Client: A tryptophan, with its broad aromatic ring, stands out on one strand of the site I am looking at. The target is an IPExxxVDY family protein from Cytophagales, possibly just one domain of it, and the binder is a helical minibinder of 93 residues.

Target sequence: MQQGKIRVAATIDNDGDCRLFLKVSKLDVKAECAFWGHPDQFKDYADALKSFPRSLSDCVVTELGEEQRGSCQPYLLLKASCYDDMGHTVLQVITNNNLPLPYAQRLEFCIEAEAASLNQLGVLLAHWDIEQTPEVVWEARIS

Starting binder: MKELKLLIRKGKIMMRALEEQKELVQKMIDELDENQKEFYAEKFARYEKLAKIMEEIDKKDPKKLAKDPKEVKKFSEELKELFKEFDELIKKN

The two are predicted to dock like this:
Amino acid sequence: MQQGKIRVAATIDNDGDCRLFLKVSKLDVKAECAFWGHPDQFKDYADALKSFPRSLSDCVVTELGEEQRGSCQPYLLLKASCYDDMGHTVLQVITNNNLPLPYAQRLEFCIEAEAASLNQLGVLLAHWDIEQTPEVVWEARIS
Amino acid sequence: MKELKLLIRKGKIMMRALEEQKELVQKMIDELDENQKEFYAEKFARYEKLAKIMEEIDKKDPKKLAKDPKEVKKFSEELKELFKEFDELIKKN
Repeated sequence: MQQGKIRVAATIDNDGDCRLFLKVSKLDVKAECAFWGHPDQFKDYADALKSFPRSLSDCVVTELGEEQRGSCQPYLLLKASCYDDMGHTVLQVITNNNLPLPYAQRLEFCIEAEAASLNQLGVLLAHWDIEQTPEVVWEARIS
Repeated sequence: MKELKLLIRKGKIMMRALEEQKELVQKMIDELDENQKEFYAEKFARYEKLAKIMEEIDKKDPKKLAKDPKEVKKFSEELKELFKEFDELIKKN
């Protein structure tokens, strides 16, 4: 059974700015967020993921927005790391819509994925040409 | 001019995010307490200042603007000060 999924879609507006839509899920836990950003938003993250993990202490993180109440955009964190001394790997997900009560929503969950699966996420994001492939879909593999 | 281009890019992103947030807050305004109402009122007043600065920049011919270092500096300083005001307001919330 597949445990986790990331879907990233993007559109480029008239000014060359990019509207990013992210859906991240693990079983029944689902997070959706949208950001204004740039077409190369994930370049550095993707490049680092392609060689992850370089060591047991390796950590590859991308953040969009800031986790602060009242911020102009939501917050998203995607962090790849090893979770034990055998080098098993995980993708940590944090989202926060930064809204006041009663609309506040913060989610934190983990997607277990083998290192090769996280390397493939890096490849998908690194080769992502929004004009030709407006959406990237990645499904976590444990084995 | 490199710095001003980066500040304009940030400003455009902020304007779009703030416009979306304004629509959302208007739907929930009756449920917010007075401190939150005041926070968003101040935030959207600064959005209006941002929109005005961006409109003034849009009126300029980019080629002529690039050749006018005094005006480039003026816009850069206005945007930097306004972004600082946003940061300070958000931290106080």

Consultant: Every structure and outcome we discuss is a model's prediction, plausible but never checked by measurement. Each design is compared with the parent, meaning the best binder up to that point.

Client: What happens with Arg16Glu/Gln21Glu/Phe39Ala?

Consultant: That design is predicted to bind worse, so the start remains the parent. It adds negative charge to helix 1 and removes an aromatic ring from helix 2. Neither it nor the starting binder settles into a reliable position on the target, so there are no contacts to explain the difference.

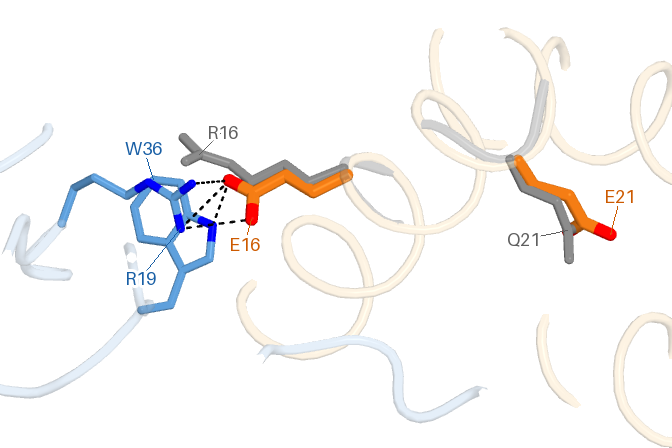
Arg16Glu and Gln21Glu near target Arg19 and Trp36, with the old binder laid onto the new pose, old side chains in gray, new ones in orange and target residues in blue. These views use one predicted model apiece and draw its polar contacts as dashes; the discussion ignores those that don't recur across predictions.

Client: And Arg9His/Leu18Ile/Lys91Arg?

Consultant: The modelled interface deteriorates, and the design is dropped. Helix 1 gets a shorter, mostly uncharged side chain at 9 and a differently branched one at 18, while helix 4 keeps its charge at 91. The binder's placement stays uncertain, and I cannot single out a cause.

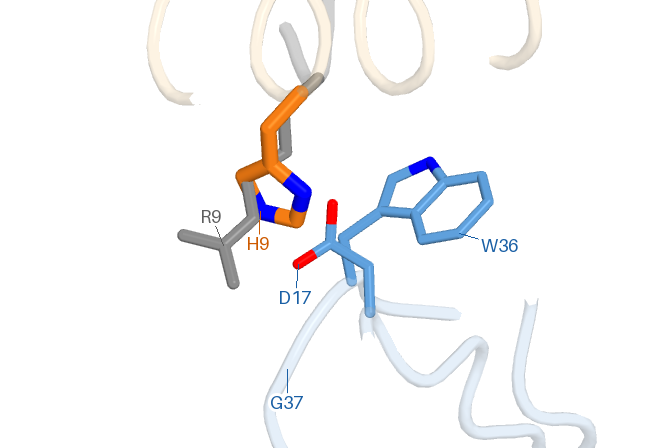
Arg9His beside target Asp17, Trp36 and Gly37, with the old binder laid onto the new pose.

Client: What about Leu18Pro/Tyr40Met?

Consultant: Predicted binding is worse, and the parent stays. Proline lacks the backbone hydrogen that a helix needs for its hydrogen bonds, so it may disturb helix 1. That is only an inference, since helix 2 also loses a tyrosine and neither binder docks convincingly.

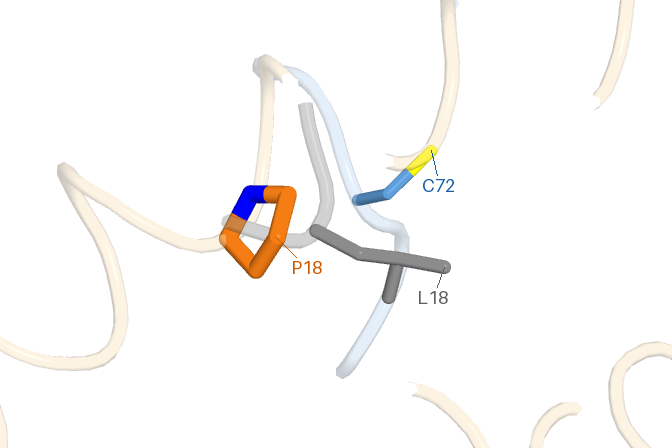
Leu18Pro with target Cys72.

Client: How does Ala17Pro/Glu31Gln fare?

Consultant: It too is predicted to bind worse and is set aside. Alanine suits the middle of a helix, whereas proline tends to kink it. The other substitution removes a charge at the end of helix 1, and without a trustworthy pose their effects cannot be separated.

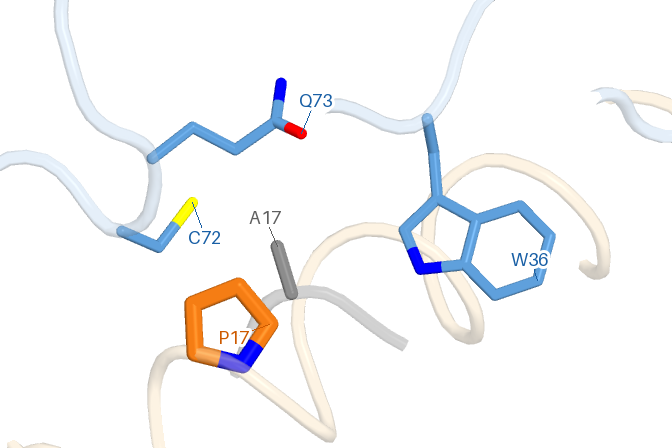
Ala17Pro with target Trp36, Cys72 and Gln73.

Client: Suppose we take Glu31Trp/Asn93Glu.

Consultant: The modelled interface deteriorates, so neither is kept. A large ring at the end of helix 1 and an extra acid on the binder's last residue leave it without a definite place on the target.

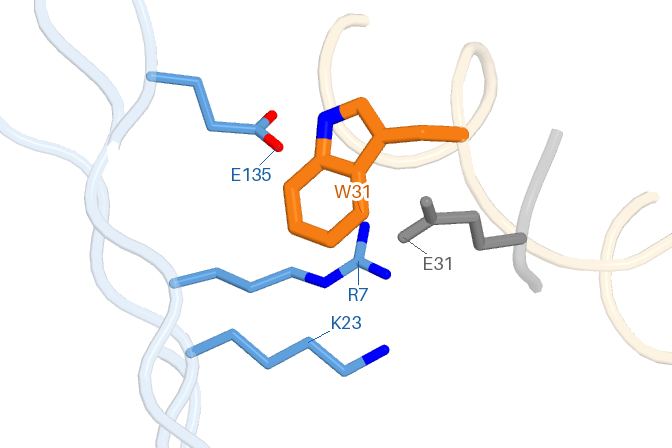
Glu31Trp near target Arg7, Lys23 and Glu135, with the old binder laid onto the new pose.

Client: What does Glu20Lys do alone?

Consultant: It is predicted to bind worse and is discarded. Here the result belongs to a single substitution, a charge reversal in helix 1. That suggests the acid is useful, although these uncertain poses do not identify a partner for it.

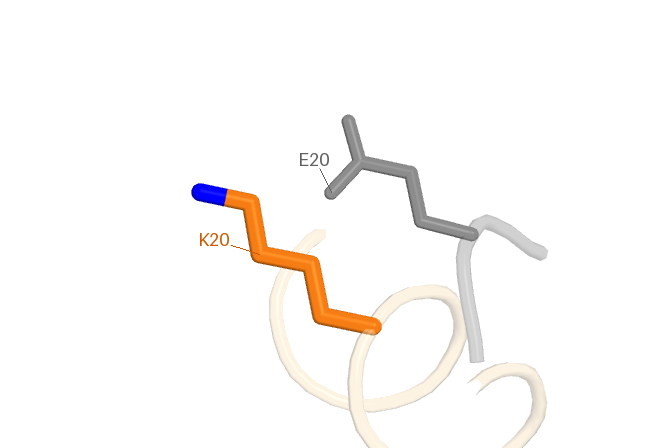
Glu20Lys, with the old binder laid onto the new pose and no target residue close enough to be drawn.

Client: And Ile13Tyr/Met28Val/Leu32Phe?

Consultant: Worse predicted binding again leaves the parent in place. Aromatic rings replace aliphatic side chains in helix 1 and the loop after it, and position 28 gets shorter. The design has no dependable pose that would show which change matters.

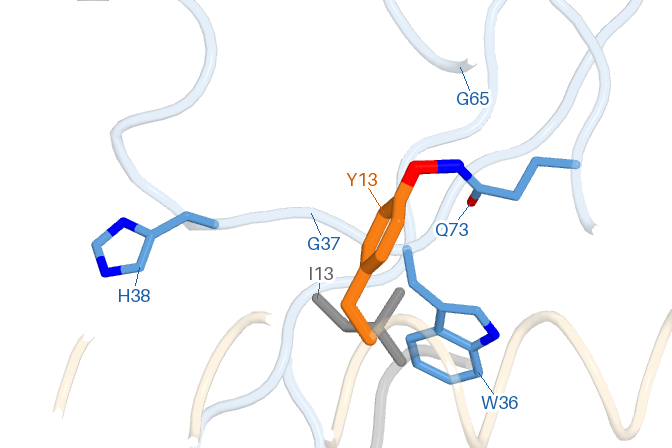
Ile13Tyr with target Trp36, Gly37, His38, Gly65 and Gln73.

Client: How about Asn93Gln?

Consultant: The modelled interface is essentially unchanged, and the parent keeps its asparagine. Glutamine offers the same amide on a slightly longer arm, and the binder's position remains unresolved.

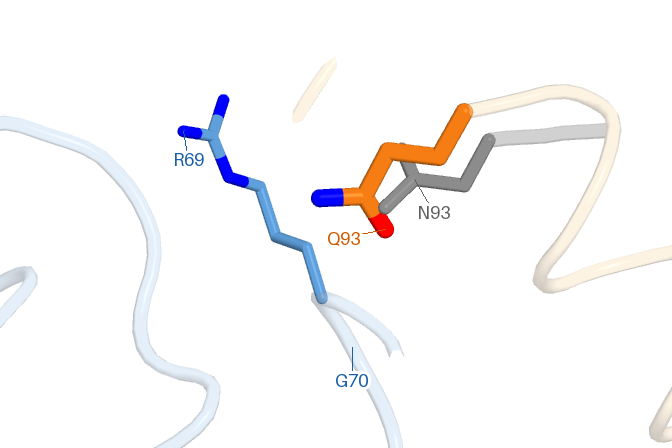
Asn93Gln with target Arg69 and Gly70.

Client: What of Glu20Val/Asn93Val?

Consultant: This pair is predicted to bind worse and is not kept. Both polar side chains become small and hydrophobic. The result agrees with the earlier hint that binder Glu20 is useful, but position 93 changes too, and there are still no credible contacts to compare.

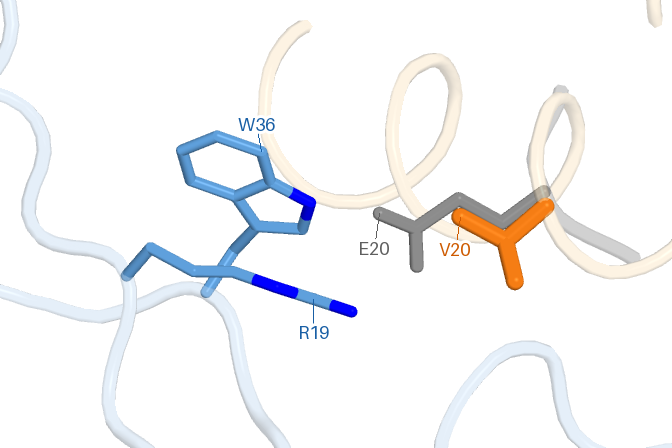
Glu20Val with target Arg19 and Trp36.

Client: What happens with Arg16Lys/Glu31Lys?

Consultant: The modelled interface improves, and this design becomes the parent. The binder now takes up a well-defined position. Its Lys16 forms salt bridges with target Asp13, Asp15 and Asp17 and lies against target Trp36. At the end of the same helix, Lys31 rests on target Tyr103.

Lysine suits both places, since its charged tip can sit among acids and its hydrocarbon stem can lie along a ring. Arginine at 16 is positive too, so if that position drives the gain, shape or flexibility probably matters as well as charge. The substitutions arrive together, however, and neither can take the credit alone.

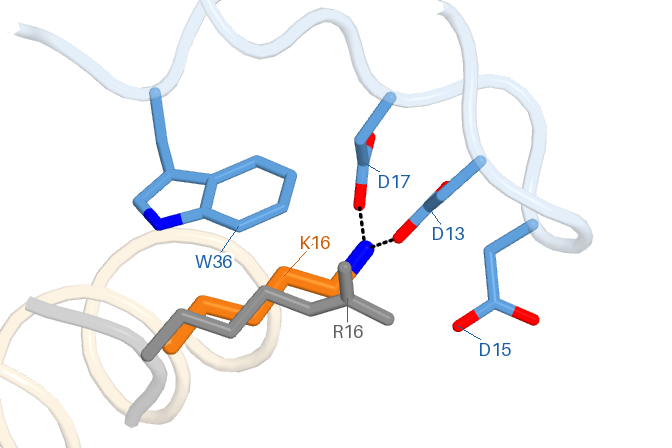
Arg16Lys with target Asp13, Asp15, Asp17 and Trp36.

Client: From there, what about Met14Lys/Glu81Lys?

Consultant: It is predicted to bind better, and both substitutions are carried forward. Binder position 14 only grazes target Cys72, as methionine or as lysine, and position 81 in helix 4 makes no lasting contact either way. Binder Lys31 does gain contact with target Pro102. The extra positive charge might suit the acidic site, but the contacts at the changed positions do not explain the gain.

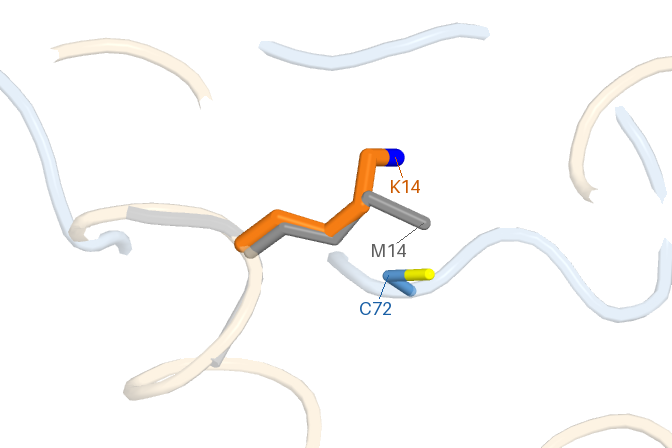
Met14Lys with target Cys72.

Client: And Lys16Trp/Phe39Ser/Lys43Ile?

Consultant: The modelled interface deteriorates sharply, and the design is dropped. In the parent, Lys16 pairs with the target's aspartate cluster. On helix 2, Phe39 lies against target Gly70, and Lys43 donates a hydrogen bond to that glycine's backbone. With all three replaced, the defined pose disappears. Tryptophan cannot make salt bridges, which is a plausible cause, but the changes in helix 2 may contribute.

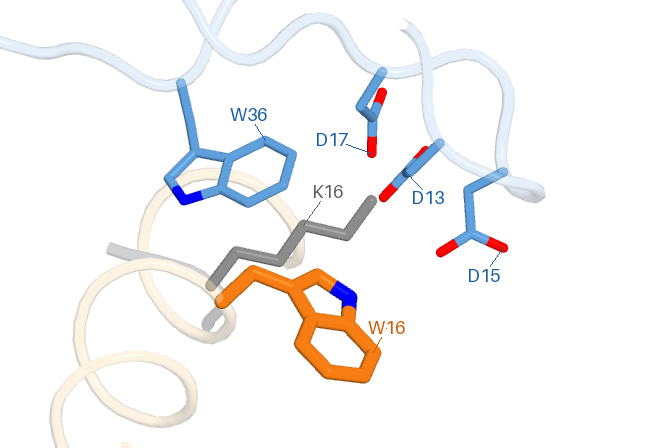
Lys16Trp with target Asp13, Asp15, Asp17 and Trp36, the variant being laid onto the earlier design's pose.

Client: What does Gln36Leu do?

Consultant: It is predicted to bind far worse, so the glutamine stays. Binder Gln36, early in helix 2, sits against target Pro100, and with leucine the whole binder loses its reliable placement. A hydrophobic residue might seem a natural neighbour for proline, yet the model strongly prefers the amide. Its shape or polarity may matter, though this contact alone does not account for so large an effect.

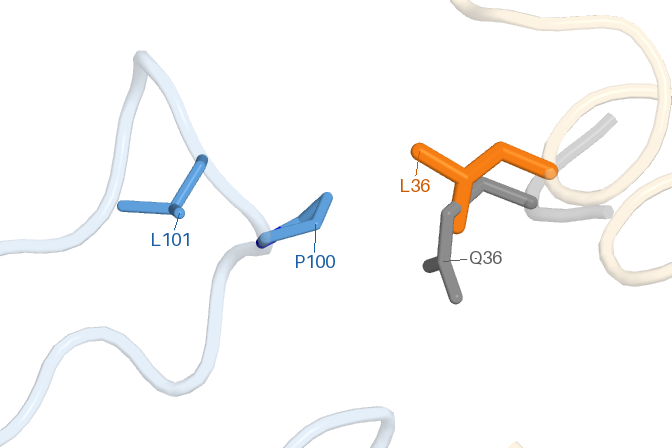
Gln36Leu with target Pro100 and Leu101.

Client: How does Lys12Arg fare?

Consultant: Predicted binding is better, and Arg12 joins the parent. The lysine in helix 1 only brushes target Asp15 and Asp17, while arginine lies against both and forms a salt bridge with Asp17. Its longer reach and broad charged end probably close the gap. With arginine here and lysine one turn along at 16, the two basic residues are evidently not interchangeable.

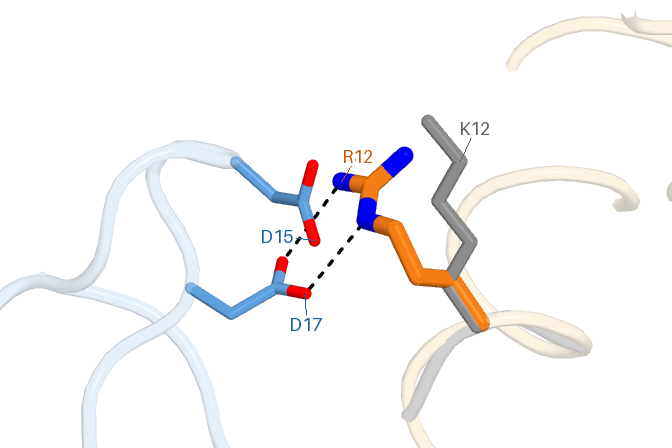
Lys12Arg with target Asp15 and Asp17.

Client: And Tyr40Leu?

Consultant: The modelled interface deteriorates, and the tyrosine is retained. Binder Tyr40 in helix 2 lightly touches target Gly70 and Pro100, whereas leucine keeps no consistent contact. Binder Gln36 also loses its contact with Pro100. I infer that the ring helps hold this part of the helix in place, so even a residue at the fringe can support a neighbour.

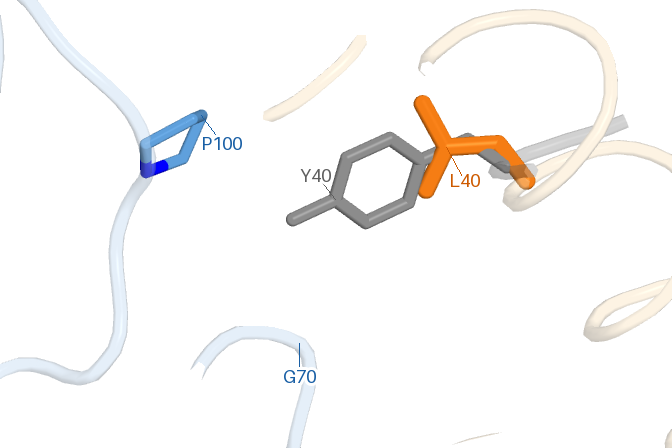
Tyr40Leu with target Gly70 and Pro100.

Client: What about Lys43Leu/Lys70Glu/Ile90Leu?

Consultant: This design is predicted to bind better and takes over as the parent. In helix 4, Leu90 keeps the isoleucine's contacts with target Gln68, Gly70 and Ser71 and adds a backbone hydrogen bond to Gln68. Binder Gln21 also comes to rest against target Cys72. Leu43 gives up the lysine's hydrogen bond and merely skims target Gly70, so that bond appears dispensable here. Binder position 70 has no regular contact before or after. A closer fit along this target loop is a reasonable explanation, but no substitution is isolated.

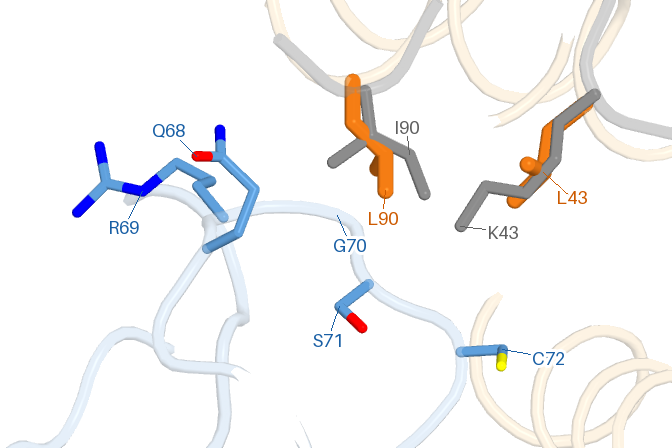
Ile90Leu and Lys43Leu with target Gln68, Arg69, Gly70, Ser71 and Cys72.

Client: What happens with Arg12Phe/Glu20Asn/Leu32Gln?

Consultant: The modelled interface deteriorates severely, and the parent stands. Its Arg12 pairs with target Asp17. Its Glu20 forms a salt bridge with target Arg19 and both lies against and hydrogen-bonds to Trp36, while its Leu32 leans on target Tyr103. The substitutions remove both charges and make a hydrophobic contact polar, and the binder no longer holds a clear pose. The blame cannot be divided, though these contacts suggest why every design replacing Glu20 is predicted to be worse.

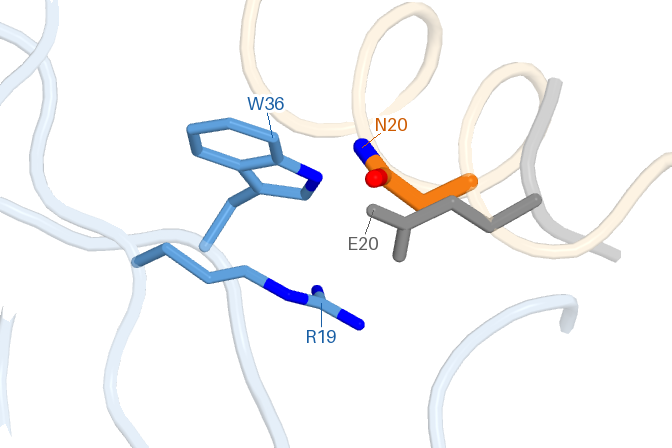
Glu20Asn with target Arg19 and Trp36.

Client: And Asn35Asp?

Consultant: Predicted binding is about the same, so the substitution is not adopted. Neither side chain at this position in helix 2 stays in contact with the target, which probably explains why the added charge matters little.

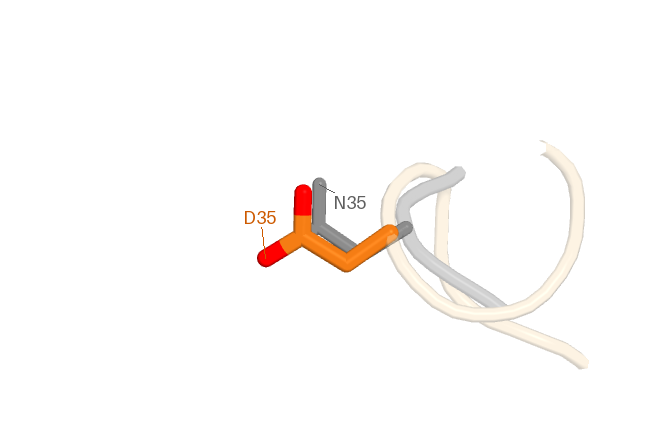
Asn35Asp, with no target residue close enough to be drawn.

Client: Which design is best overall?

Consultant: The one carrying Lys12Arg/Met14Lys/Arg16Lys/Glu31Lys/Lys43Leu/Lys70Glu/Glu81Lys/Ile90Leu. It is predicted to bind far better than the start, and the model is confident of its interface.

Final binder: MKELKLLIRKGRIKMKALEEQKELVQKMIDKLDENQKEFYAELFARYEKLAKIMEEIDKKDPKKLAKDPEEVKKFSEELKKLFKEFDELLKKN

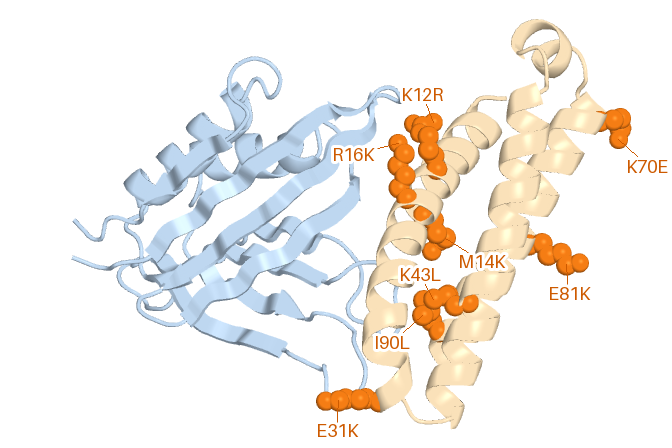
The whole final complex, with the target in pale blue, the binder in pale orange and side chains that differ from the start as orange spheres.

Client: So what does this target want from a binder?

Consultant: The predictions favor a helix with matching charges around target Trp36. Binder Arg12 and Lys16 meet the acidic patch of Asp13, Asp15 and Asp17, while binder Glu20 pairs with target Arg19 and hydrogen-bonds to the tryptophan. Beside them, binder Ile13 covers target Trp36, Gly37 and His38, and Arg9 also reaches His38.

Further along, they favor nonpolar surface against the target loop from Leu99 to Tyr103, supplied by binder Leu24, Met28, Leu32 and the stem of Lys31. Binder Gln36 belongs against target Pro100, apparently supported by Tyr40. The target loop from Gln68 to Gln73 takes close contact from binder Ala17, Leu18 and Phe39, along with hydrogen bonds involving Gln21, Leu90 and Asn93. Many of these positions are never changed alone, so their preferences are less certain.

The clearest things to avoid are reversing the charge at binder position 20 and putting leucine at 36 or 40. On the weaker evidence of combined substitutions, the predictions also favor keeping proline out of helix 1 and keeping aromatic rings from displacing the basic side chains at 12 and 16.